Nanobody substitutions against a response regulator receiver domain

The target is a response regulator receiver domain protein from Bacteriovoracales.

Target sequence: MEKTDLKIMIVDDSEMARTSTKDILEQEGYEVVATVGNAQEALKLSFELNPNLFIIDVVMPQVSGLELAESIVNNFMDAKVIMMSSLDIETVCIDSISTGAQDFLVKPFKKEDLLKSVEKMMHDMIQEQAS

Starting nanobody: EVQLVESGGRLVRTGGSLRLSCAASGRTDSILWMGWFRQAPGKEREVVAAIFSKNGNTWHADFVKGRFTISRDNAKNTVYLQMNSLKPEDTAVYYCAARVKGPFGFSYLYWGQGTQVTVSS

All structures and outcomes here are computed predictions, untested at the bench.

Step 1. Problem: F52H+N55Y alters the binder's CDR2 loop. Phe52 rests against the target's Phe47, Asn75 and Phe76, while binder Asn55 hydrogen-bonds to target Asn75 and the Asn74 backbone. What's the likely effect? Solution: A large loss in predicted binding, with no reliable bound structure. Either disturbed packing or lost hydrogen bonds could be responsible.

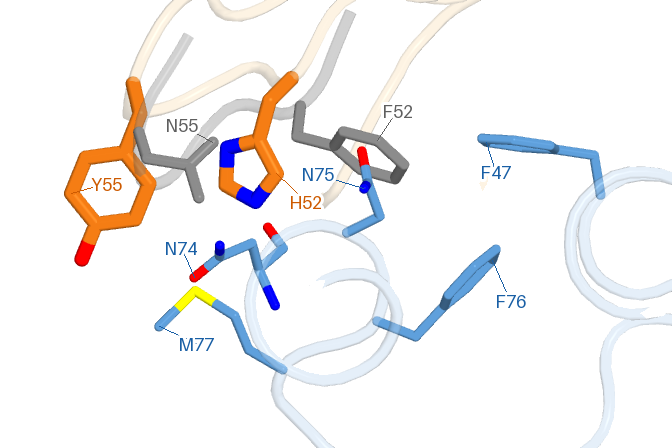
F52H+N55Y, with old side chains in gray, new ones in orange, and target Phe47 and Asn74 through Met77 in blue. Only one of the repeated predictions is pictured each time, with dashes for its possible hydrogen bonds; the text follows the consensus of the predictions, so the two can differ.

Step 2. Problem: F52N replaces only the binder ring lying against target Phe47, Asn75 and Phe76. Should you prioritize it? Solution: No, predicted binding falls. The new contacts are uncertain, but a small polar amide probably covers this aromatic patch poorly.

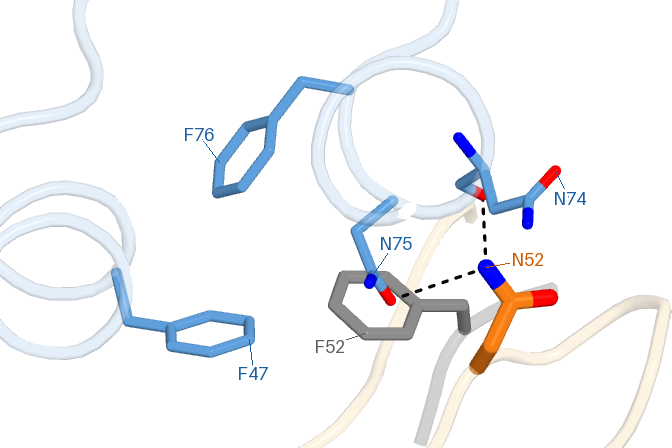
F52N beside target Phe47, Asn74, Asn75 and Phe76.

Step 3. Problem: W33F changes the binder's CDR1 tryptophan, which touches target Phe47 and Phe76. Where does it land relative to the working design, still the starting sequence? Solution: Below it in predicted binding. Its placement is unclear, though a single ring may fill less of the space than tryptophan's two.

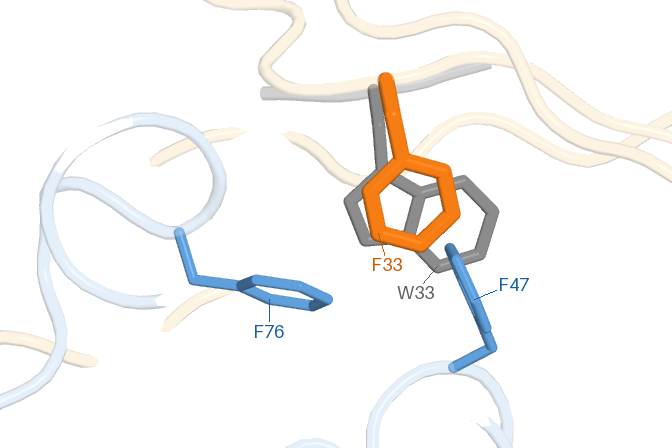
W33F with target Phe47 and Phe76.

Step 4. Problem: L32Y+K54L replaces binder Leu32 in CDR1, which grazes target Met77 and Asp78, and binder Lys54 in CDR2, which leans on that methionine. What's the likely effect? Solution: Binding is expected to weaken. No dependable structure explains why, and neither substitution can be blamed separately.

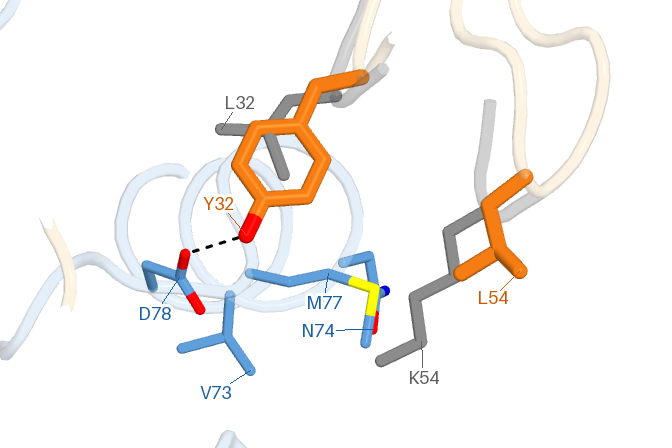
L32Y+K54L near target Val73, Asn74, Met77 and Asp78.

Step 5. Problem: W33E puts glutamate where binder Trp33 meets target Phe47 and Phe76. Is it worth making? Solution: No, predicted binding drops sharply, and the complex cannot be modelled with confidence. Phenylalanine at least keeps this position hydrophobic, whereas glutamate probably adds the cost of burying a charge to the loss of surface.

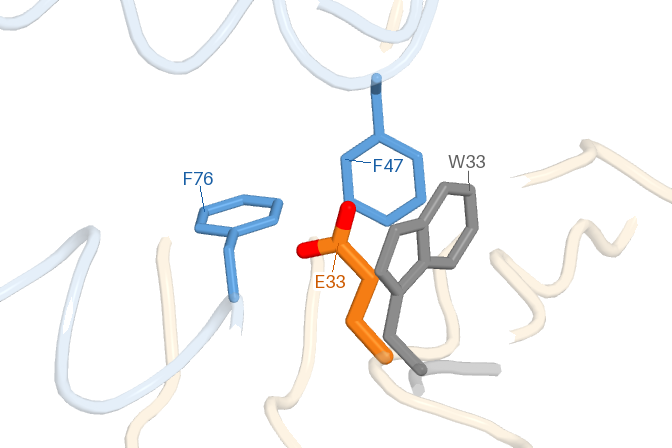
W33E next to target Phe47 and Phe76.

Step 6. Problem: R99L+K101N changes the binder's CDR3. Arg99 lies against target Asn50 and hydrogen-bonds to it and the Phe47 backbone, while binder Lys101 forms a salt bridge with target Asp78. Where does this variant land? Solution: Far below the working design in the predictions. Its contacts are unresolved, and losing either set of polar interactions could contribute.

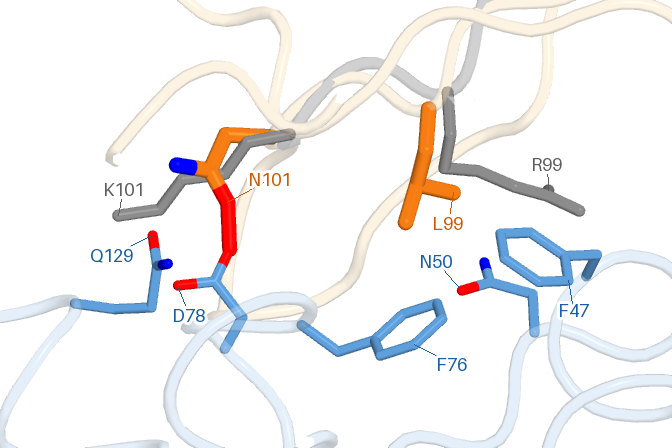
R99L+K101N with target Phe47, Asn50, Phe76, Asp78 and Gln129.

Step 7. Problem: A50Q+F104Y replaces binder Ala50 in CDR2, which touches target Phe47, and binder Phe104 in CDR3, which meets target Gln129 through packing and a backbone hydrogen bond. What's the likely effect? Solution: A steep loss in computed binding, without a trustworthy pose. Glutamine may crowd a space suited to alanine, but tyrosine's added hydroxyl could also matter.

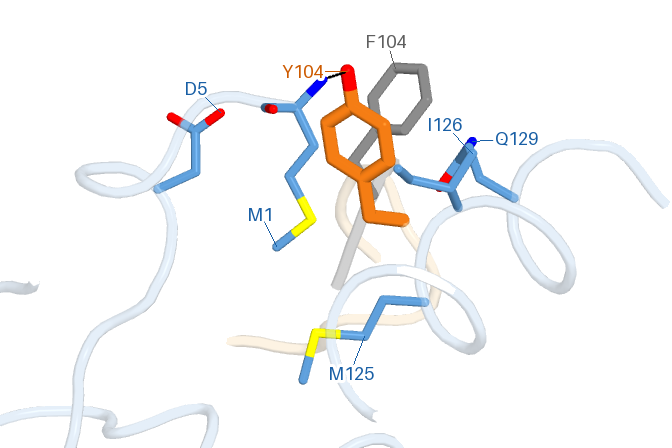
F104Y among target Met1, Asp5, Met125, Ile126 and Gln129.

Step 8. Problem: W33M+R99S changes both the binder tryptophan against target Phe47 and Phe76 and the binder arginine bonded to target Phe47 and Asn50. Should you prioritize it? Solution: No, modelled binding is much weaker, and the placement is doubtful. Losing tryptophan fits steps 3 and 5, although serine's share is unknown.

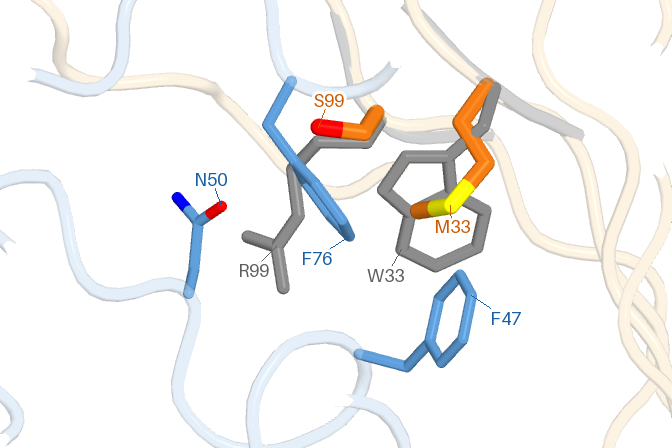
W33M+R99S laid onto the earlier design's pose, with target Phe47, Asn50 and Phe76.

Step 9. Problem: F52H, now alone, replaces the binder ring touching target Phe47, Asn75 and Phe76. Where does it land? Solution: Far below the working design in predicted binding, so a loss like step 1's does not require N55Y. Both polar replacements lose ground, suggesting that hydrophobicity matters here. Without reliable structures, it is unclear why histidine fares worse than asparagine.

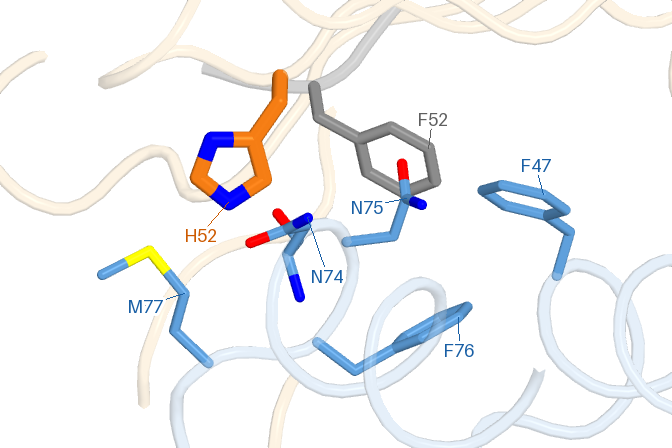
F52H beside target Phe47 and Asn74 through Met77.

Step 10. Problem: F106R changes a binder CDR3 phenylalanine that sits against target Asp5. What's the likely effect? Solution: A gain in predicted binding, making this the working design. Arg106 keeps the contact and adds a salt bridge to Asp5. A positive side chain probably complements the carboxylate better than a neutral ring does.

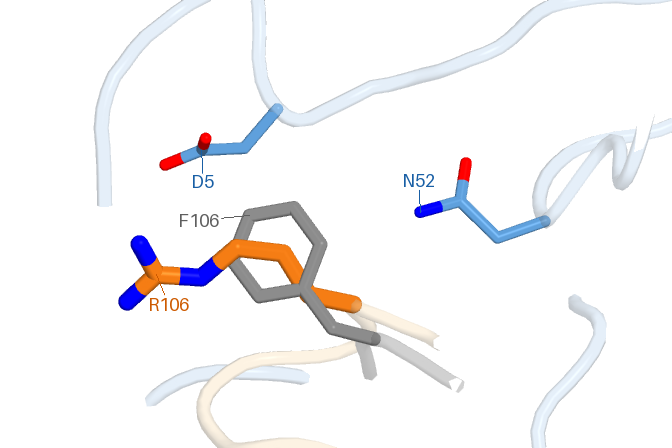
F106R with target Asp5 and Asn52.

Step 11. Problem: R99N replaces binder Arg99, which in the working design touches target Asn50 and hydrogen-bonds to the Pro51 backbone. Does it deserve priority? Solution: Yes, predicted binding rises greatly, and the substitution is kept. Asn99 hydrogen-bonds to target Asn50. Binder Phe104 also gains a backbone hydrogen bond to target Asn52, although binder Arg106 now approaches the like-charged target Lys7. The shorter side chain may let CDR3 settle more closely. The losses in steps 6 and 8 therefore do not mean that arginine is essential.

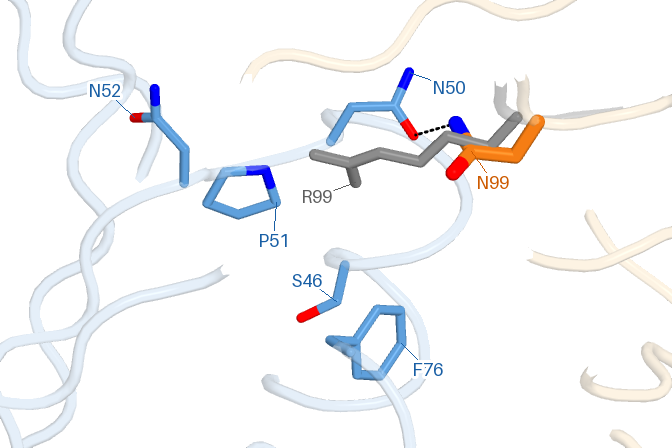
R99N near target Ser46, Asn50, Pro51, Asn52 and Phe76.

Step 12. Problem: F104H changes binder Phe104, now nestled against target Met1, Ile126 and Gln129, with backbone hydrogen bonds to Asn52 and Gln129. Where does it land? Solution: Below the working design in computed binding. His104 touches target Met1 and Asp5 and keeps the Gln129 bond, while binder Gly105 takes over the Asn52 bond. Packing against Ile126 and Gln129 disappears, as does binder Val47's contact with target Lys44. A larger, less polar ring seems to suit this patch better.

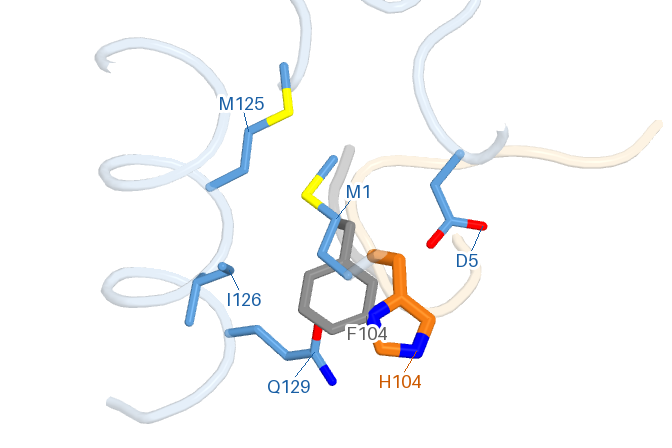
F104H among target Met1, Asp5, Met125, Ile126 and Gln129.

Step 13. Problem: K54D+L109N replaces binder Lys54, against target Met77, and binder Leu109 in CDR3, which only brushes target Phe47 and Asn50. What's the likely effect? Solution: Predicted binding improves, and both substitutions join the working design. Asp54 still touches Met77, while Asn109 hydrogen-bonds to Asn50 and the Phe47 backbone. The binder's framework Phe37 also gains contact with target Glu48. The new bonds are a plausible cause, but neither substitution is tried alone.

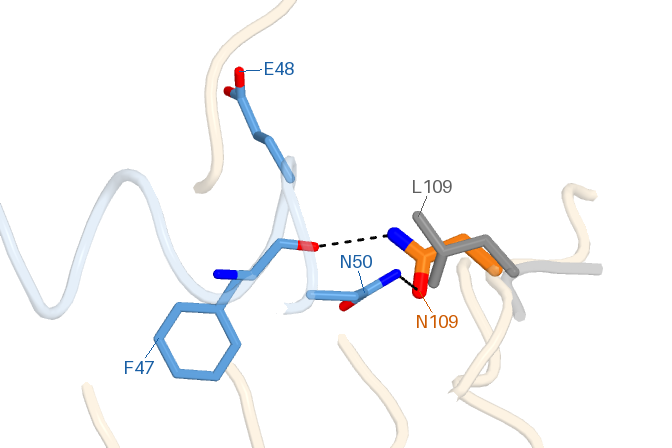
L109N with target Phe47, Glu48 and Asn50.

Step 14. Problem: K101I+N109V changes binder Lys101, salt-bridged to target Asp78, and binder Asn109, bonded to target Phe47 and Asn50. Should you make it a priority? Solution: No, expected binding falls a long way. Ile101 touches Asp78 without pairing its charge, and Val109 hardly reaches Asn50. Binder Val47 gains contact with target Glu48, apparently too little to offset the combined loss of polar interactions.

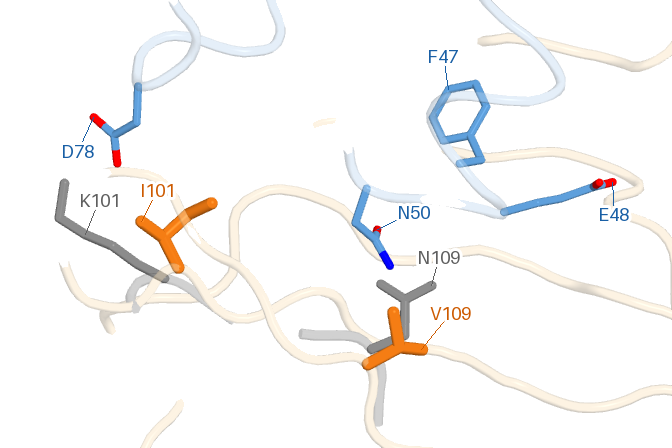
K101I+N109V near target Phe47, Glu48, Asn50 and Asp78.

Step 15. Problem: N109R replaces the binder asparagine that hydrogen-bonds to target Asn50 and the Phe47 backbone. Where does it land? Solution: Below the working design in predicted binding, although Arg109 keeps both bonds. Binder Val47 and Phe104 gain contacts with target Glu48 and Met125, respectively, while binder Phe37 loses touch with target Phe47. Arginine's bulk may disturb that packing, but the contacts do not clearly explain the result.

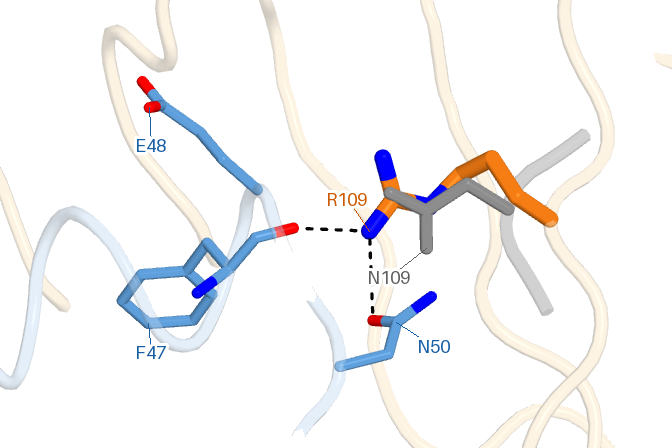
N109R beside target Phe47, Glu48 and Asn50.

The best design in the series carries K54D+R99N+F106R+L109N and is predicted to bind far better than the starting nanobody.

Final sequence: EVQLVESGGRLVRTGGSLRLSCAASGRTDSILWMGWFRQAPGKEREVVAAIFSDNGNTWHADFVKGRFTISRDNAKNTVYLQMNSLKPEDTAVYYCAANVKGPFGRSYNYWGQGTQVTVSS

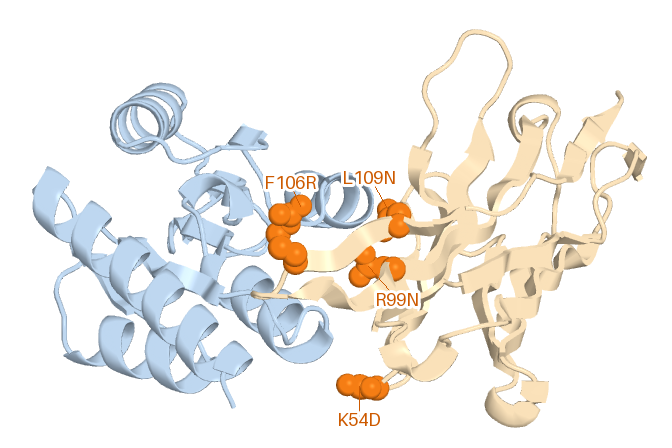
The final complex, with the target in pale blue, the binder in pale orange, and side chains that differ from the start as orange spheres.

What does this target want from a binder? The predictions favor hydrophobic cover for its Phe47 and Phe76 patch, with tryptophan at binder position 33 and phenylalanine at 52. Binder Phe37, Val47, Ala50 and Trp59 also surround target Phe47, though none is varied alone. At a second patch, around target Met1 and Ile126, they favor phenylalanine at binder position 104.

Around these patches, the predictions favor matched polar partners. Compact asparagines at binder positions 99 and 109 hydrogen-bond to target Asn50, and binder Asn55 and Asn57 do the same for target Asn75. Binder Arg106 pairs with target Asp5, and binder Lys101 with target Asp78, although the evidence for Lys101 comes only from double substitutions.

The predictions argue against smaller or more polar replacements for binder Trp33, Phe52 and Phe104, against arginine in place of asparagine at 99 or 109, and against removing the polar groups at 101 and 109 together.